# Substitutions in a nanobody directed against a LytTR family protein

The target was a LytTR family DNA-binding domain-containing protein from Bacillota.

Target sequence: MSRFYTANKRLYCETTTGTCLVHSHLHTLMDQLPPHQFLRISSSEIVRIACVKNFTLTKWGSFQVNLTTGTTTYASRRYTQQIRKAAQL

Starting nanobody (VHH), numbered sequentially rather than by an antibody scheme: QLQLVESGGGLVQPGGSLRLSCEASGFTFGGAFAGWYRQAPGKQRELVAFIGGDSRIGYADSVKGRFTISRDNAKNTVYLQMNSLRPEDTAIYYCATFRRNPSNPLTLQFYWGKGTPVTVSS

The predicted pose of the binder on its target:
Amino acid sequence: MSRFYTANKRLYCETTTGTCLVHSHLHTLMDQLPPHQFLRISSSEIVRIACVKNFTLTKWGSFQVNLTTGTTTYASRRYTQQIRKAAQL
Amino acid sequence: QLQLVESGGGLVQPGGSLRLSCEASGFTFGGAFAGWYRQAPGKQRELVAFIGGDSRIGYADSVKGRFTISRDNAKNTVYLQMNSLRPEDTAIYYCATFRRNPSNPLTLQFYWGKGTPVTVSS
Repeated sequence: MSRFYTANKRLYCETTTGTCLVHSHLHTLMDQLPPHQFLRISSSEIVRIACVKNFTLTKWGSFQVNLTTGTTTYASRRYTQQIRKAAQL
Repeated sequence: QLQLVESGGGLVQPGGSLRLSCEASGFTFGGAFAGWYRQAPGKQRELVAFIGGDSRIGYADSVKGRFTISRDNAKNTVYLQMNSLRPEDTAIYYCATFRRNPSNPLTLQFYWGKGTPVTVSS
């Protein structure tokens, strides 16, 4: 699995073969995930760090998040500080 | 051309030890994040140990007390000392760093080695 995200008040898990419904909430899930292996990138999305290809800074000051699965998503400004610290920006 | 080359893997008996090395070329580790990951057949790649950009060191719970990560900046090399090895530690071990892409300054990118296999079997 590469990410968890909310849509229409439901929590989903994205994998290389498809999308699954998760019977949990994003905050609760983040507390249960193995530490240091996942990154919350917005109020509605968590990514597996090992599945991140890169982060590209946008002109609006947020990061485009490109996953190894081919998925492109975005980190909100509130959650970009962790990413900048990891790159020593 | 930025490269990470892992070495030191092999076949070892349970309870044995191995020291993995990851040498960087085309850049210096410096204070950037450096980590060891592993992937067993049919499983997802998981973080084993890291030295973060803030100099914090962390380990996965399954290896705490048995594995030690270190860095030698003079040799541009990151190490993983693996003691008290178990069959569950069998995997391909990958070195990774996270840093600004020198060819695209707007991009922060993970760089991965090709991996070194470790087999622990009795």

All structures and outcomes were computational predictions, and none was measured in the laboratory.

## The CDR loops at the target's strand and last helix

Our calculations indicated that the first candidate, L106G with T107I, disfavored complex formation. In the starting design, the initial incumbent, CDR3 residue Leu106 lay against target Leu57 and shared a backbone hydrogen bond with it, while its neighbor Thr107 touched target Asn54 and hydrogen-bonded to Thr56. The substitutions removed a hydrophobic side chain and a hydroxyl along this target strand, and the candidate could not be placed reliably.

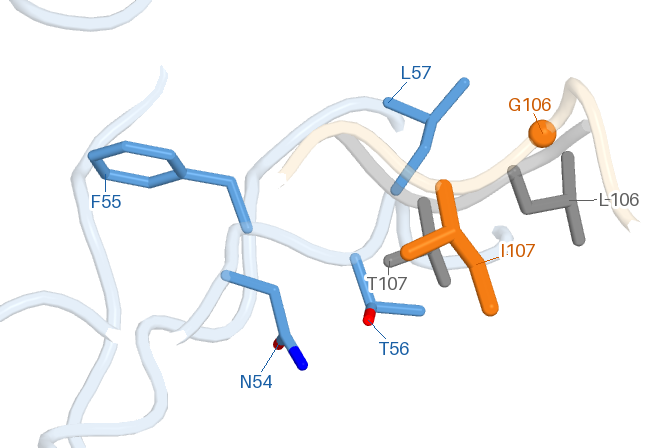
L106G and T107I laid onto the earlier pose, with old side chains gray, new ones orange, and target Asn54, Phe55, Thr56 and Leu57 blue. Only one of the repeated predictions is pictured each time, with dashes for its possible hydrogen bonds; only those that persist from model to model count as bonds in the text.

When F98Y was introduced, the predicted verdict for binding was severe impairment. Phe98 of CDR3 had rested on target Phe55, Ala86 and Ala87, where the strand meets a helix. No dependable pose emerged with tyrosine, suggesting that this nonpolar site lacked room or a partner for the added hydroxyl.

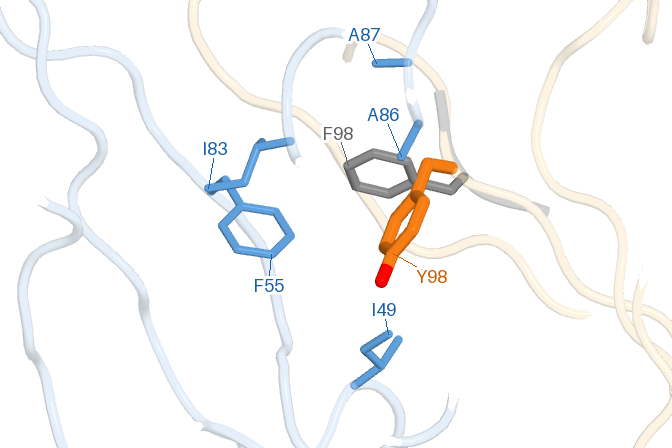
F98Y beside target Ile49, Phe55, Ile83, Ala86 and Ala87.

The candidate carrying G53H and T107N showed a loss of predicted affinity. The backbone of CDR2 residue Gly53 had hydrogen-bonded to target Gln88, and binder Thr107 to target Thr56. Histidine may have crowded its loop, or asparagine may have suited the strand poorly, but the pose was uncertain and neither substitution was tested alone.

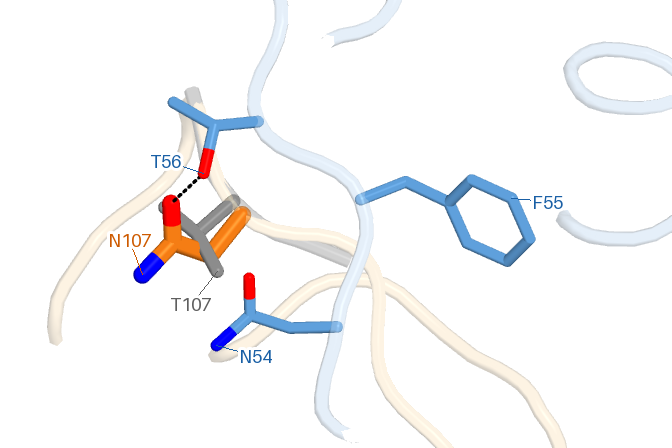
T107N beside target Asn54, Phe55 and Thr56.

The calculations indicated that L108I was roughly neutral toward complex formation. Like leucine, isoleucine at this CDR3 position paired with the backbone of target Phe55 and touched Phe63 and Ala87, although it no longer reached Leu89. Binder Tyr37 lost target Ala50, and binder Phe110 lost Val52 and its bond to Lys53. Another aliphatic residue thus seemed tolerable, but the incumbent was retained.

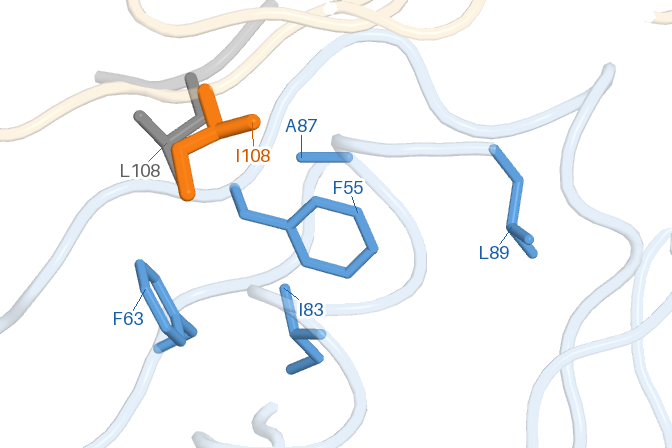
L108I among target Phe55, Phe63, Ile83, Ala87 and Leu89.

With L106G alone, binding was predicted to be severely impaired, and no reliable pose was found. Glycine could in principle keep the backbone bond to target Leu57, so lost side-chain packing or added flexibility was the likelier cause. The contacts did not explain why the penalty had been milder alongside T107I.

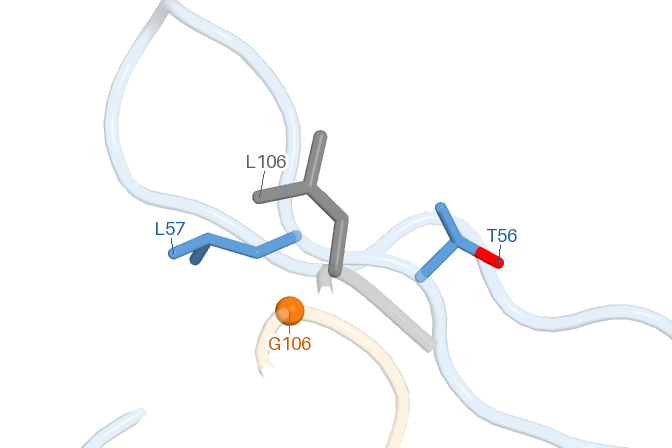
L106G beside target Thr56 and Leu57.

Candidate L108H gave a large loss of predicted affinity. Binder Leu108 had been surrounded by target Phe63, Ala87 and Leu89, whereas the histidine candidate could not be positioned with confidence. Given the tolerance of isoleucine, a polar ring was probably a poor match for this hydrophobic patch.

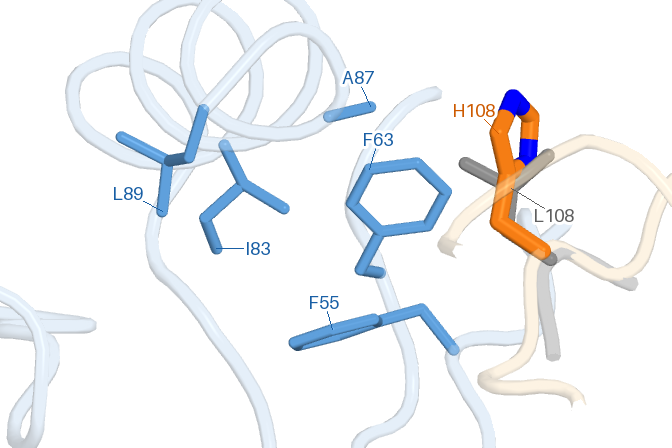
L108H among target Phe55, Phe63, Ile83, Ala87 and Leu89.

## The target's loops and the edge of its strand

By our calculations, A32N with F50S strongly disfavored complex formation. Ala32 of CDR1 had only grazed target Gln88, while Phe50 of CDR2 had leaned on target His36. Serine could hardly replace that aromatic surface, but the candidate had no trustworthy pose, and the larger, polar Asn32 might also have contributed.

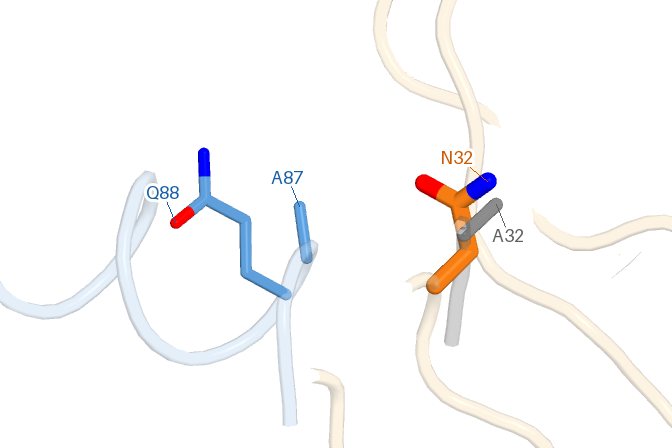
A32N beside target Ala87 and Gln88.

Introducing F110I brought a predicted impairment of binding. Phe110 of CDR3 had covered target Ile49 and Val52 while pairing with the backbone of Lys53. Isoleucine yielded no convincing complex despite being hydrophobic, which suggested that the reach or flat shape of the ring mattered.

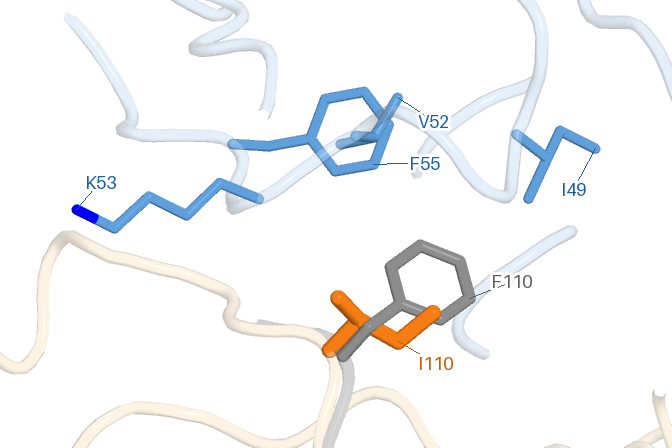
F110I beside target Ile49, Val52, Lys53 and Phe55.

The candidate combining R56S and T107M was about level with the incumbent in predicted affinity and was set aside. Neither arginine nor serine at CDR2 position 56 engaged the target consistently. Binder Met107 still lay against target Asn54 but lacked threonine's bond to Thr56, which therefore appeared dispensable here. Binder Gln44 also lost its packing against target Met1, and binder Phe110 its backbone bond to Lys53.

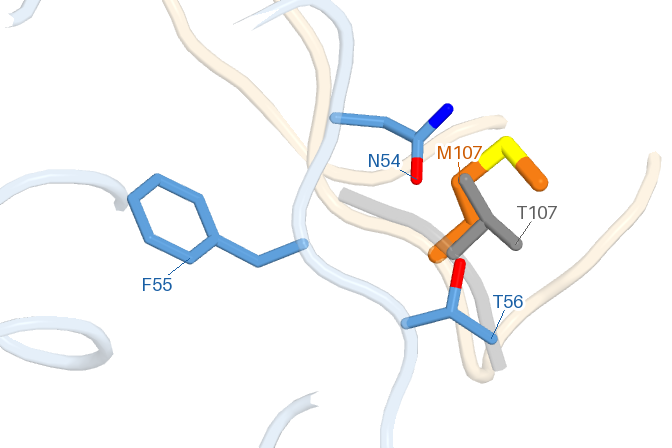
T107M beside target Asn54, Phe55 and Thr56.

Our calculations indicated that R100D with T107H greatly disfavored association. Arg100 of CDR3 had rested against target Leu89, and binder Thr107 against target Asn54. Short, charged aspartate would be an unlikely partner for leucine, although no reliable pose was obtained and its effect could not be separated from that of histidine.

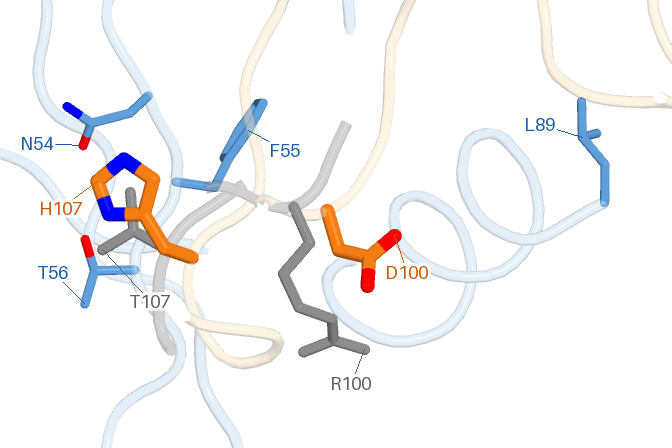
R100D and T107H with target Asn54, Phe55, Thr56 and Leu89.

When G53S and L106Y were introduced, the predicted verdict was essentially no change, and the incumbent stood. Binder Ser53 exchanged glycine's bond to target Gln88 for bonds to the backbone of Lys85 and Ala86. Binder Tyr106 preserved both pairing and packing with target Leu57, suggesting that another large side chain could serve there. Binder Leu108 gained target Ile83, while framework packing against target Ala50 and Met1 was lost.

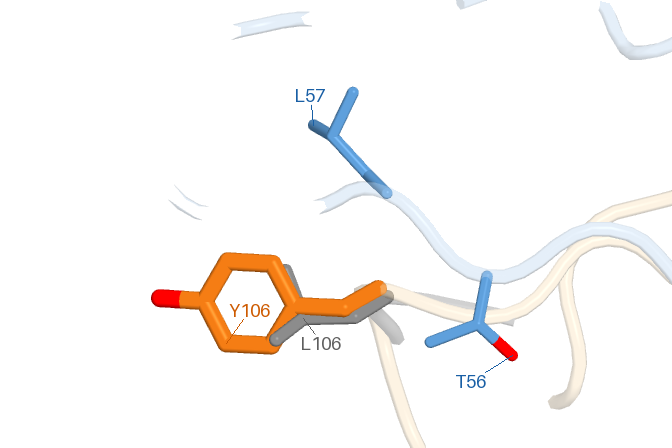
L106Y beside target Thr56 and Leu57.

## The surface around target Phe55 and Ala86

Candidate F98S showed a large drop in predicted affinity and had no dependable pose. Small, polar serine presumably left target Phe55, Ala86 and Ala87 without the hydrophobic cover that phenylalanine had supplied.

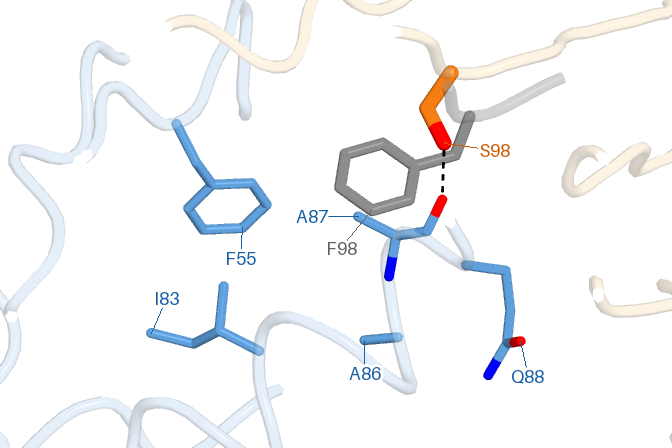
F98S beside target Phe55, Ile83, Ala86, Ala87 and Gln88.

The calculations indicated that F98L favored complex formation, and this candidate became the incumbent. Leucine kept contact with target Phe55 and Ala86, though not Ala87. Binder Phe33 gained a backbone bond to target Ala86, binder Leu108 reached Phe55, and binder Gln109 bonded to the backbone of Lys53, while some packing against target Met1, Gln37 and Ile49 disappeared. Considered with tyrosine and serine, the result suggested that a smaller but still nonpolar residue let the neighboring loops settle more closely.

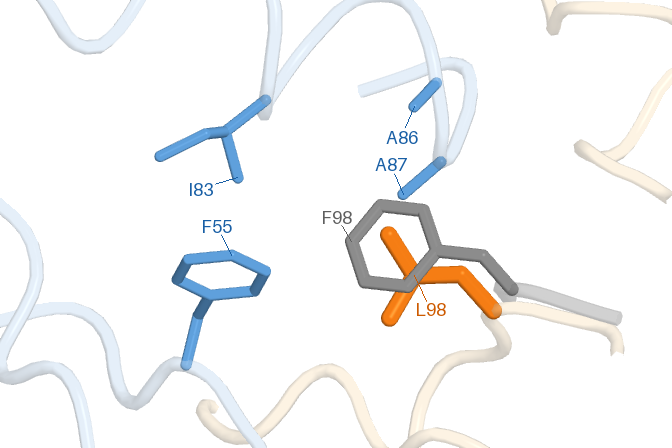
F98L beside target Phe55, Ile83, Ala86 and Ala87.

Adding G53E and Q109S left predicted binding about unchanged, so neither was kept. Binder Glu53 lay against target Lys85, which glycine had only brushed, whereas Ser109 in CDR3 gave up glutamine's hydrogen bonds to target Lys53 and Asn54. A gain near the positively charged lysine may have offset that loss, or both may have mattered little.

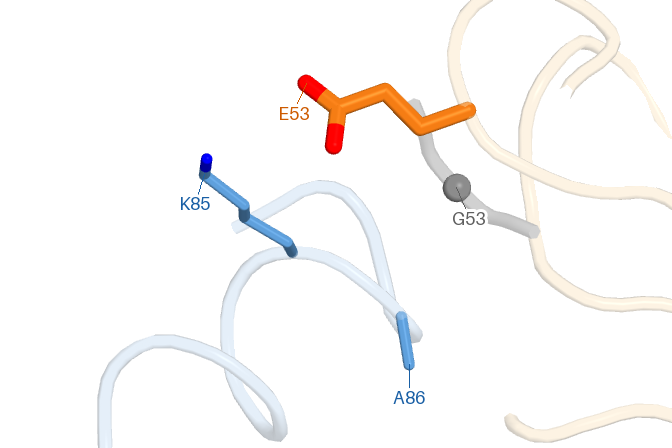
G53E beside target Lys85 and Ala86.

## The target's C-terminal residues

The candidate bearing A32T and R100F suffered a large loss of predicted affinity. Binder Phe100 made fuller contact with target Leu89 than arginine had, but binder Thr32 lost alanine's backbone bond to target Gln88. Bonds from binder Gly31, Phe33 and Thr107 to target Gln88, Ala86 and Thr56, respectively, also vanished. Branched threonine may have displaced CDR1, although the pair did not isolate that effect.

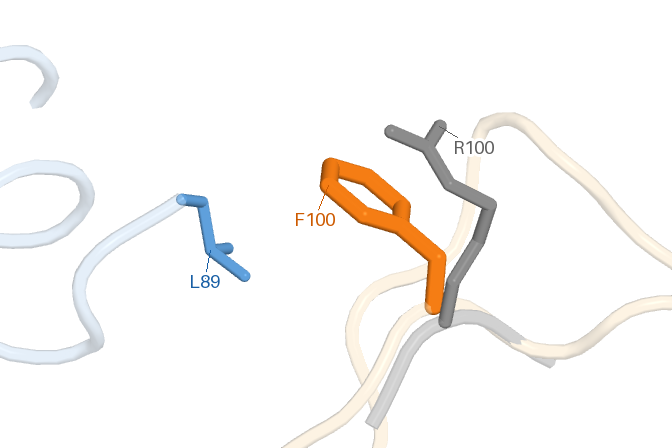
R100F beside target Leu89.

According to our calculations, R100P with L106G disfavored complex formation. Binder Pro100 reached target Leu89, while binder Gly106 retained the backbone bond to target Leu57 but lost the packing against it. The bond from binder Thr107 to target Thr56 was also absent. The decline agreed with the earlier Gly106 candidates, though proline's share remained unknown.

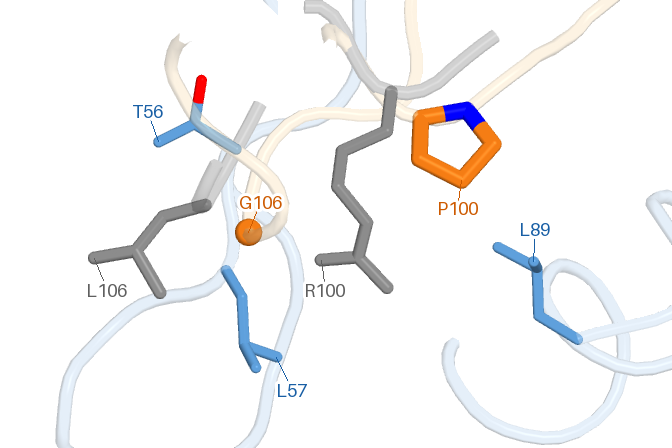
L106G and R100P with target Thr56, Leu57 and Leu89.

When G31R and F33Y were introduced, the predicted verdict was improvement, and both joined F98L in the incumbent. In CDR1, Gly31 had bonded through its backbone to target Gln88, and Phe33 had paired with and rested on target Ala86. Their replacements only skimmed this region, so the contacts did not account for the gain.

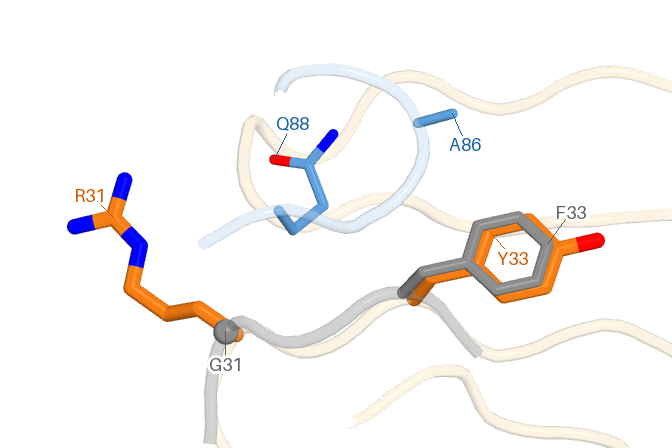
G31R and F33Y with target Ala86 and Gln88.

The candidate adding G52Q and R100V gained predicted affinity and replaced the incumbent. In CDR2, Gly52 had scarcely met target Gln88, whereas glutamine lay against target Ala86. Binder Val100 settled on target Leu89, where arginine had by then lost steady contact. Binder Ala32 also regained its backbone bond to target Gln88, and binder Leu98 its contact with Ala86. Better coverage of the target's C-terminal end was a plausible cause, with neither substitution separately credited.

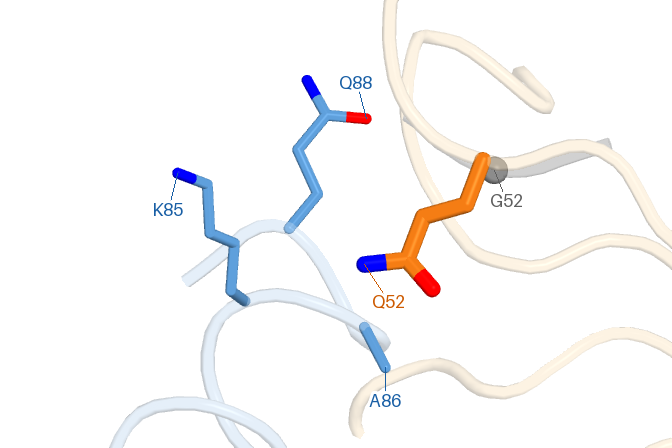
G52Q beside target Lys85, Ala86 and Gln88.

## The interface as a whole

The best design carried G31R, F33Y, G52Q, F98L and R100V, and was predicted to bind far better than the starting nanobody. In its confidently modelled interface, binder Arg31 and Tyr33 made both packing contacts and backbone hydrogen bonds with target Gln88 and Ala86, respectively.

Final sequence: QLQLVESGGGLVQPGGSLRLSCEASGFTFGRAYAGWYRQAPGKQRELVAFIQGDSRIGYADSVKGRFTISRDNAKNTVYLQMNSLRPEDTAIYYCATLRVNPSNPLTLQFYWGKGTPVTVSS

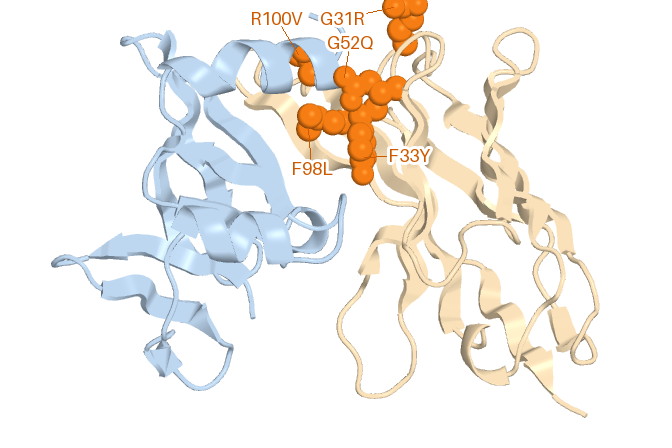
The final complex, with the target pale blue, the binder pale orange, and side chains that differ from the start as orange spheres.

The predictions favored a binder whose CDR3 positions 106, 108 and 110 paired with the backbone of target Leu57, Phe55 and Lys53 while supplying substantial hydrophobic side chains. Leucine or tyrosine served at 106, leucine or isoleucine at 108, and phenylalanine at 110. Leucine was preferred at binder position 98, between target Phe55 and Ala86, whereas positions 53, 56, 107 and 109 each tolerated some change.

At the target's C-terminal end, the favored binder combined Arg31, Tyr33, Gln52 and a compact, nonpolar Val100, while keeping the small Ala32. It also retained Phe50 against target His36, along with framework contacts from Tyr37, Gln44 and Leu47 that were never varied.

The predictions argued against polar side chains at 98 and 108, glycine at 106 and isoleucine at 110. Larger residues at 32, serine at 50, histidine at 53, aspartate or phenylalanine at 100, and asparagine or histidine at 107 were also suspect, although each was seen only in a paired substitution.